The target was a DUF6795 domain-containing protein from Sagittula: MPFRLLARVALAALILIDAETAMARADEYLCSPMSGQLVDADGAPVPDTPVRRAWYWRGKRGEDSTVTDDSGHFSFGAVPPKRGLFEMIPAREAVTQDFYADLPDGAFQFLYLSTRGLTLNAETDGRPFNVRCAIGVEPHADDIHFGTCTLIE

The starting design was a 91-residue minibinder: MNRKITFKELMSFKDGLYEFTDSISESFREAIAYAVLDFLVDVKSSDDVVETLEKSKIKMEEVIDNSGEPGAEEALEKLKKLFEELLKILQ

Predicted structure:
Amino acid sequence: MPFRLLARVALAALILIDAETAMARADEYLCSPMSGQLVDADGAPVPDTPVRRAWYWRGKRGEDSTVTDDSGHFSFGAVPPKRGLFEMIPAREAVTQDFYADLPDGAFQFLYLSTRGLTLNAETDGRPFNVRCAIGVEPHADDIHFGTCTLIE
Amino acid sequence: MNRKITFKELMSFKDGLYEFTDSISESFREAIAYAVLDFLVDVKSSDDVVETLEKSKIKMEEVIDNSGEPGAEEALEKLKKLFEELLKILQ
């Protein structure tokens, strides 16, 4: 096999291996995509309310926000980890997330999550991340990291 | 074997631990952040919050002591003060 052809085949194989590795690599999530509904203490929807999601991972922070619709619904997209050279070192992964509703009288934290691993829906043990959360109520006694939220089945 | 943490206590712990992590040298920060996150995951299922706190303190002390970095003594003093405050929250 001539050197030029061998070199081109080797380069193409390296490119294909990189592309296949990227395509076959499991997606990683600091935050899974999620949806929720805010309700008040009577179960009525809480519309037009800012909601913030904050995450913490490896000493880094990020935040995004949205607004509830007329039925109190909101959603957030996925947040992937941003890996530089140091973040490529294998580590025991964990993430925390905090969710706040910005009410007229101040911020109310309705959800807190602490998870191991960066797999899809690690927050919810593999179940779709869909919740209903109440403002102005006490957090659940039996599942403290869910705050005032329950999973919607 | 003392008791489980409440949500309000956990949020106060989280805020204190994040503030501590931000206050120390960047050279410790990532390693300390791992120990902080391990604690925050482990404590949610713990029946003995005090024991879980003490184990986490020991881990963080080891990270700081084994680093060989400047500022280790200051970081250990800040860690001691933090855990005194966290124990007061439980009382």
């Amino acid at each position: 096999m001539p050197f030029r052809l061998l070199a081109r085949v080797a380069l193409a194989a390296l490119i294909l291996i990189d592309a296949e590795t990227a395509m076959a690599r499991a997606d990683e999530y600091l935050c899974s995509p999620m949806s929720g509904q805010l309700v008040d203490a009577d179960g009525a929807p809480v519309p037009d309310t800012p909601v913030r999601r904050a995450w913490y991972w490896r000493g880094k922070r990020g935040e995004d926000s949205t607004v509830t619709d007329d039925s109190g619904h909101f959603s957030f997209g996925a947040v992937p980890p941003k890996r530089g050279l140091f973040e490529m070192i294998p580590a025991r992964e964990a993430v925390t997330q905090d969710f706040y509703a910005d009410l007229p009288d101040g911020a109310f934290q309705f959800l807190y999550l602490s998870t191991r691993g960066l797999t899809l829906n690690a927050e919810t043990d593999g179940r779709p991340f869909n919740v209903r959360c109440a403002i102005g109520v006490e957090p659940h006694a039996d599942d403290i990291h869910f705050g005032t939220c329950t999973l919607i089945e | 074997m003392n008791r489980k943490i409440t949500f309000k206590e956990l949020m106060s712990f989280k805020d204190g631990l994040y503030e501590f992590t931000d206050s120390i040298s960047e050279s410790f920060r990532e390693a300390i952040a791992y120990a902080v996150l391990d604690f925050l995951v482990d404590v949610k299922s713990s029946d003995d919050v005090v024991e879980t706190l003490e184990k986490s303190k020991i881990k963080m002390e080891e990270v700081i002591d084994n680093s060989g970095e400047p500022g280790a003594e200051e970081a250990l003093e800040k860690l001691k003060k933090l855990f005194e405050e966290l124990l007061k929250i439980l009382q």

The site lay mainly on the target's strands, where Y56, A94, T96 and Y112 offered surfaces for packing among the charged D98, R61 and R116 and the loop residues R58 and R92. The binder's first helix set F7, L10, M11 and K14 around target Y112 and reached Y56 with Y18. Its second helix laid L37, L40 and V41 across the strands and presented D38 and D42 to target arginines.

All structures and effects described here were computed, and none was measured experimentally. Each mutant was compared with the parent sequence, meaning the best design up to that point.

## K14→I and Y18→T

Substituting K14→I and Y18→T in the first helix gave a large predicted loss. Binder K14 had formed a salt bridge with target D98 and rested against Y112, while Y18 had leaned on Y56 and hydrogen-bonded to T96. The mutant could not be placed reliably on the target. Shorter, uncharged side chains probably could not maintain those interactions, though the blame could not be divided between them.

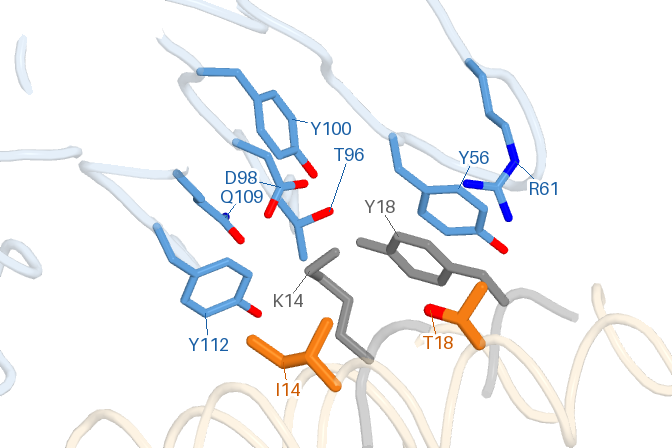
K14→I and Y18→T near target Y56, T96, D98 and Y112, with old side chains gray, new ones orange and target residues blue. In every panel, a dashed line is a polar contact in that particular model; the text goes by what most predictions agree on, which may be fewer bonds.

## Y18→K

With Y18→K alone, the binder came out far behind in the prediction, again without a trustworthy bound arrangement. Lysine had length and could donate hydrogen bonds, but lacked a flat ring to lay against target Y56. The tyrosine's combination of an aromatic face and a hydroxyl within reach of T96 therefore seemed important.

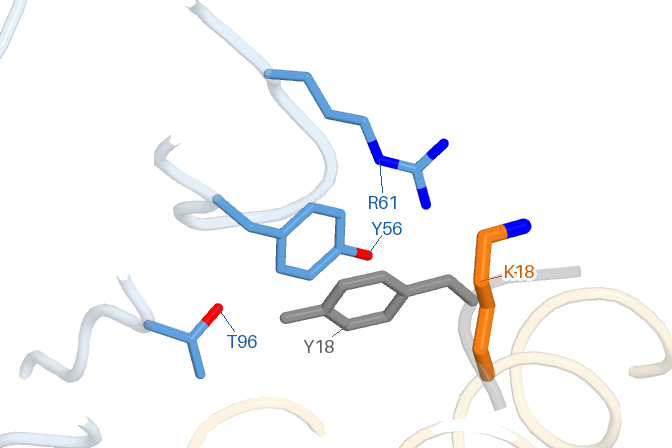
Y18→K beside target Y56, R61 and T96.

## L40→R and K59→P

The mutant carrying L40→R in the second helix and K59→P in the third was a poorer predicted binder. R40 kept the leucine's contact with target T96 and reached Y112, but the backbone hydrogen bond from position 40 to target S114 disappeared, as did binder Y34's hold on R58. P59 removed a positive charge near target R92, which should have been favorable, although proline tends to disrupt helices. Either substitution could have caused the loss.

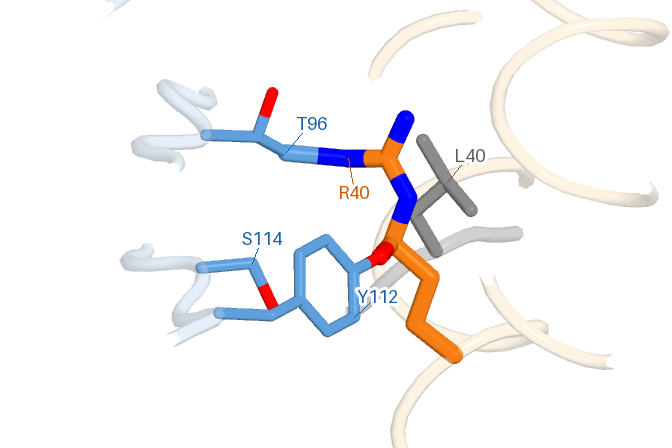
L40→R among target T96, Y112 and S114.

## K14→M and L37→A

A large predicted loss followed K14→M and L37→A, which left no dependable model of the complex. Methionine preserved much of the lysine's shape but could not form its salt bridge with target D98. Alanine removed most of a second-helix side chain that had covered target Y56, A94 and T96. A missing charge pair and a gap in the packing were both plausible causes.

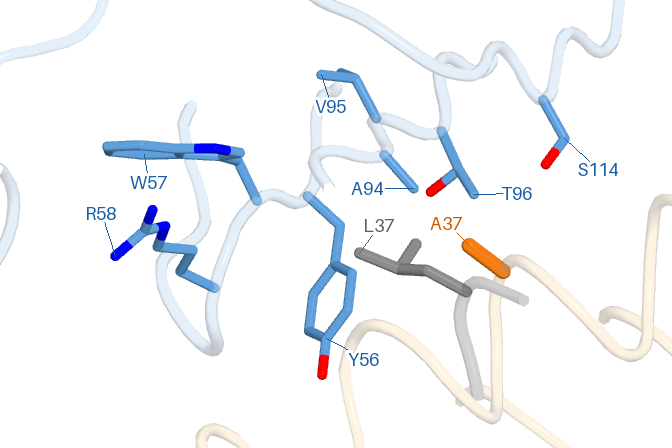
L37→A facing target Y56, A94 and T96.

## L40→Y

L40→Y was predicted to bind much more weakly. Like arginine before it, tyrosine touched target T96 and Y112 but gave up the backbone hydrogen bond to S114. Binder F7 also came off Y112, and new hydrogen bonds from binder K14 to Y100 and T21 to Y56 did not compensate. Both replacements suggested that a larger residue here shifted the helix out of its fit against the strands.

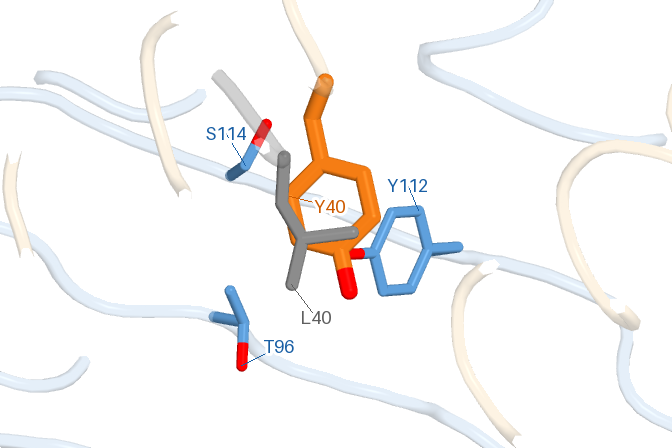
L40→Y with target T96, Y112 and S114.

## F7→N and E30→V

Together, F7→N and E30→V came out well behind the parent sequence in the prediction. Early in the first helix, F7 had spanned target Q109, Y112, P139 and G147, whereas the small, polar asparagine retained only P139. In the second helix, V30 settled against target R58, which the glutamate had only grazed. Losing the ring's broad coverage looked the likelier cause, but the substitutions were not separated.

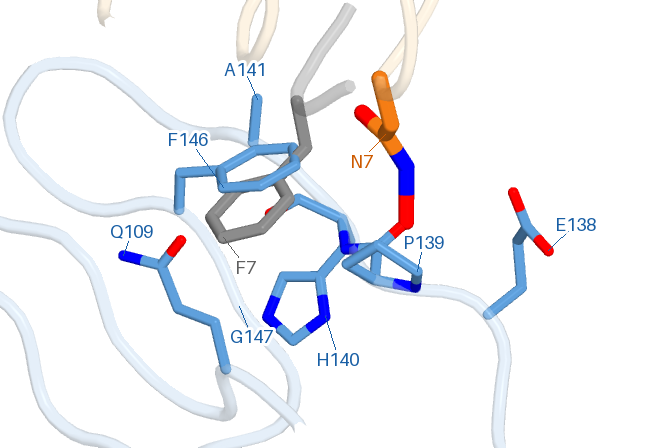
F7→N near target Q109, P139 and G147.

## L10→F and K44→F

Introducing L10→F and K44→F made a much poorer predicted binder. F10 stayed on target Y112 and added F146. F44 lay against target A141, H145 and F146, but could not reproduce the lysine's hydrogen bond to the S114 backbone. Meanwhile binder F7 lost Q109 and Y112, so the new aromatic packing seemed to come at the expense of established interactions.

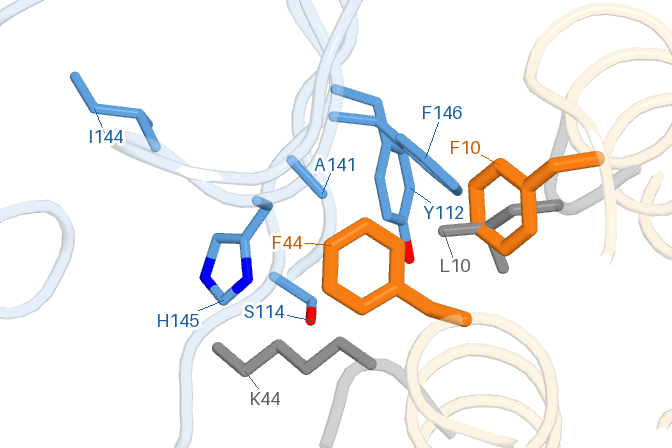
L10→F and K44→F around target Y112, S114, A141, H145 and F146.

## Y34→N

Y34→N, in the second helix, produced a large predicted gain. The tyrosine had hydrogen-bonded to target R58 and lain against R58 and A91, while asparagine only brushed R58. Elsewhere, binder L37 gained contact with target V95, binder D38 lost its salt bridge to R92, and binder K59 no longer sat near that arginine's like charge.

One reading was that the bulky ring had propped the helix against the loops, and removing it allowed better seating on the strands with less repulsion. This mutant became the parent sequence.

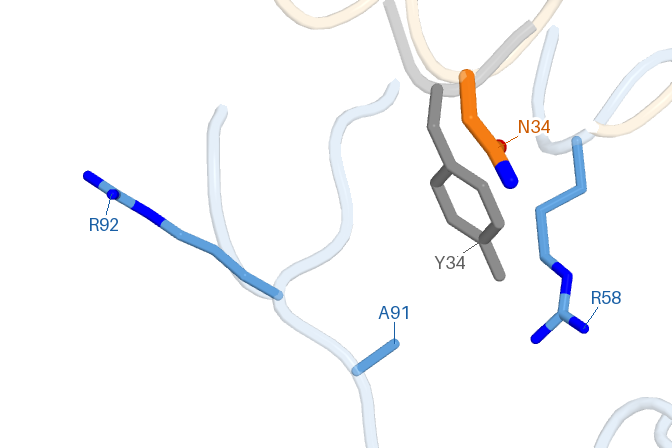
Y34→N beside target R58, A91 and R92.

## T21→V and R29→K

The pair T21→V and R29→K came out ahead in the prediction. In the first helix, valine skimmed target Y56 just as threonine had, and in the second, neither residue at position 29 made a lasting contact. Binder A33 lost its contact with Y56. The contacts did not explain the gain, and neither substitution could be credited alone. Both were carried forward with N34 in the new parent sequence.

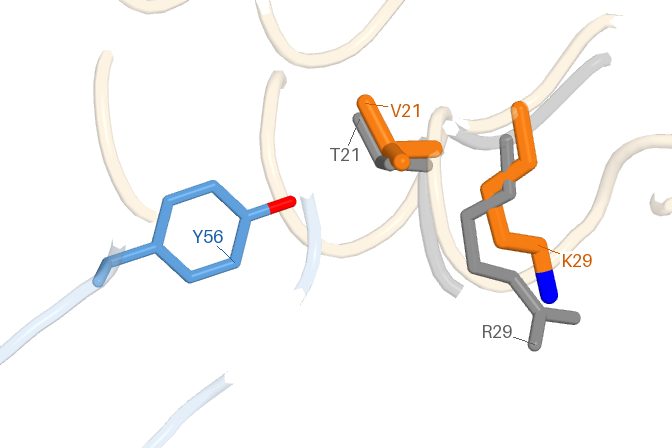
T21→V and R29→K, with target Y56.

## L37→Y

For L37→Y, the predicted loss was large. The leucine by now nestled against target Y56, W57, A94, V95 and T96. Tyrosine left Y56 and W57 and extended toward S114, T115 and R116, hydrogen-bonding to the backbone of the latter two. Neighboring binder L40 lost both T96 and its bond to S114, and K59 returned to the vicinity of target R92. The ring was apparently too large for this spot, despite its new hydrogen bonds.

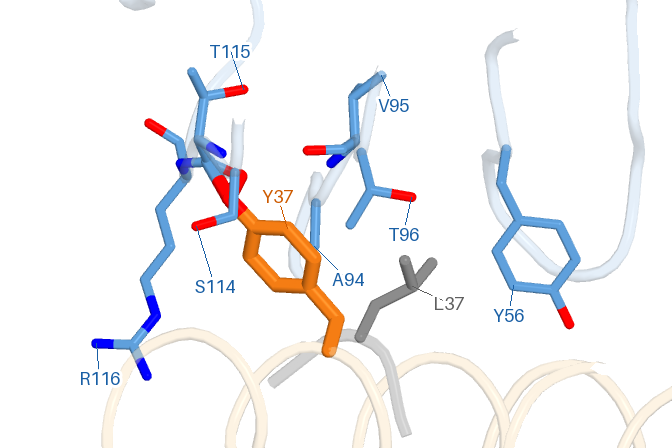
L37→Y among target Y56, A94, V95, T96, T115 and R116.

## E30→F

E30→F was predicted to bind more weakly. In this parent sequence, the glutamate lay against target R58 and formed a salt bridge with it. Phenylalanine preserved the packing but not the charge pair, and contacts from binder L37 to V95 and V41 to T115 also went. An acid seemed a better partner for this arginine than a ring.

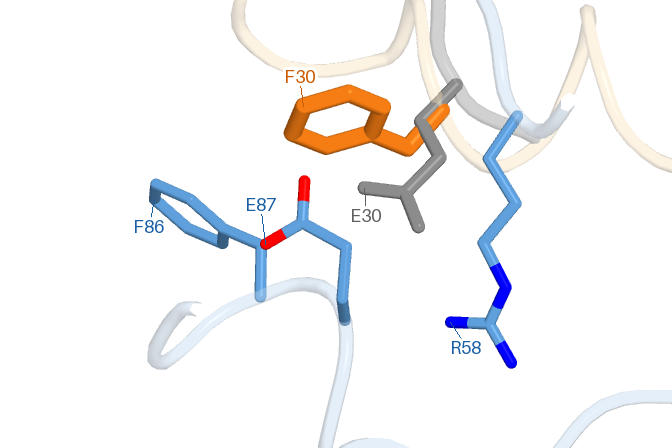
E30→F near target R58, F86 and E87.

## M11→L and D22→W

Combining M11→L and D22→W in the first helix put the mutant far behind in the prediction. L11 retained the methionine's partners, target Q109 and Y112. W22 rested on target G59 and R61 but sacrificed the aspartate's salt bridge to R61. That exchange was the more obvious suspect, although branching at position 11 might also have mattered, since nearby binder F7 lost Q109.

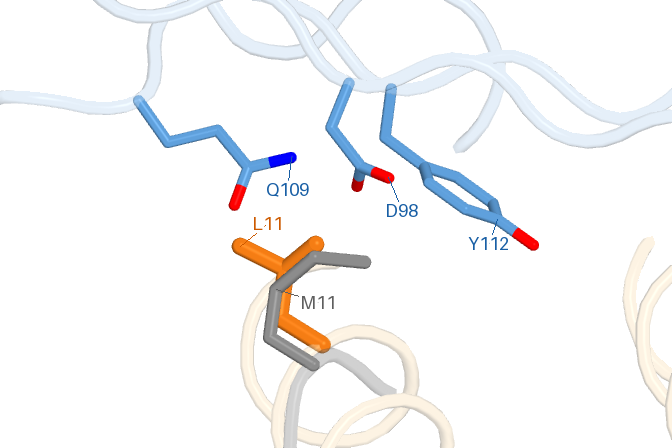
M11→L beside target D98, Q109 and Y112.

## L10→F

On its own, L10→F gave a much poorer predicted binder. The ring again added target F146 to the leucine's contact with Y112, and binder F7 again lost Y112, this time along with G147. Seeing this in both mutants suggested that a phenylalanine at position 10 crowded F7, one helical turn away, out of its place.

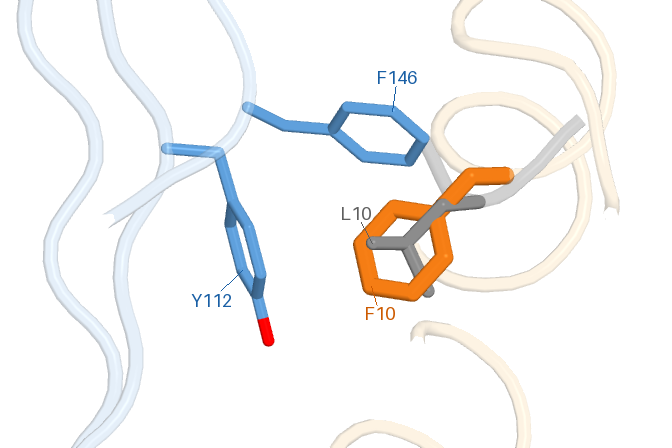
L10→F against target Y112 and F146.

## E30→Y and K44→H

E30→Y with K44→H brought a large predicted loss. Y30 contacted target R58 and F86 but had no charge for the salt bridge. H44 lay on target H145 and F146 instead of bonding to the S114 backbone. Binder L40 also lost its bond to S114, and L37 came away from V95 and T96, suggesting that the pair had unseated the second helix.

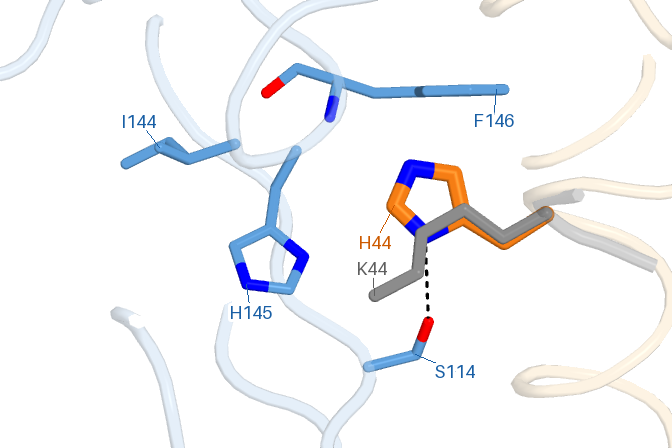
K44→H near target S114, H145 and F146.

## D42→Q and K44→W

The mutant with D42→Q and K44→W was predicted to bind far more weakly, and its position on the target was uncertain. Glutamine removed the charge that had paired with target R116, while tryptophan replaced the flexible lysine that had reached the S114 backbone. Losing both polar attachments probably loosened this end of the second helix, though their separate contributions remained unknown.

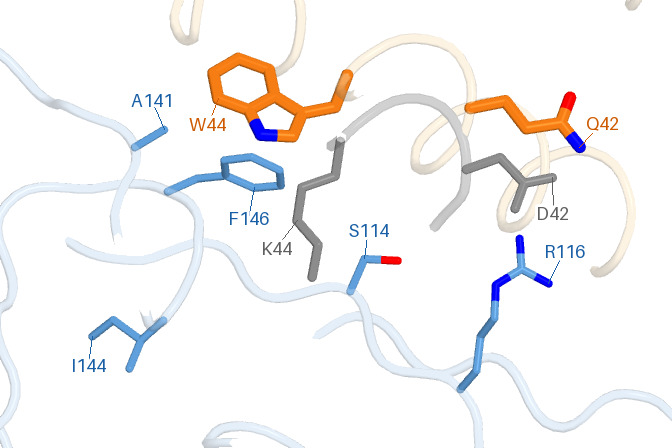
D42→Q and K44→W near target S114, R116 and F146.

## The resulting design

The best design carried T21→V, R29→K and Y34→N and came out far ahead of the starting design in the prediction, with a confidently modelled interface.

Its sequence was: MNRKITFKELMSFKDGLYEFVDSISESFKEAIANAVLDFLVDVKSSDDVVETLEKSKIKMEEVIDNSGEPGAEEALEKLKKLFEELLKILQ

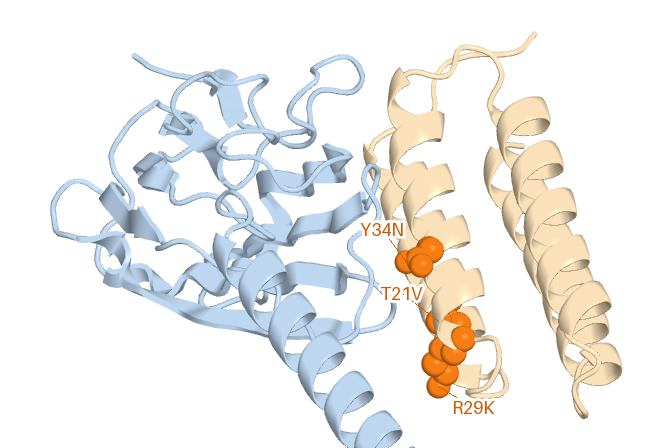
The whole final complex, with the target pale blue, the binder pale orange and the side chains that differ from the start shown as orange spheres.

## What this target wanted from a binder

The predictions favored closely fitting hydrophobic side chains on the strands. On the first helix, this meant F7, L10 and M11 around target Y112, with Y18 supplying a ring for Y56 and a hydrogen bond to T96. On the second, it meant leucines at 37 and 40 over the T96 region, with V41 alongside. Asparagine was preferred to tyrosine at position 34, probably for its smaller size.

Around that packing, the favored designs matched the target's charges: binder K14 with D98, D22 with R61, E30 with R58, and D38 and D42 with R116. Binder K44 and the backbone of L40 hydrogen-bonded to target S114. Among these polar side chains, only E30 was tested alone, so support for the others was less direct.

The predictions argued against larger residues at 10, 37 and 40, against removing the ring at 18 and, less certainly, at 7, and against trading salt bridges or hydrogen bonds for aromatic bulk. Added contacts repeatedly failed to pay when they displaced neighboring residues that already fitted.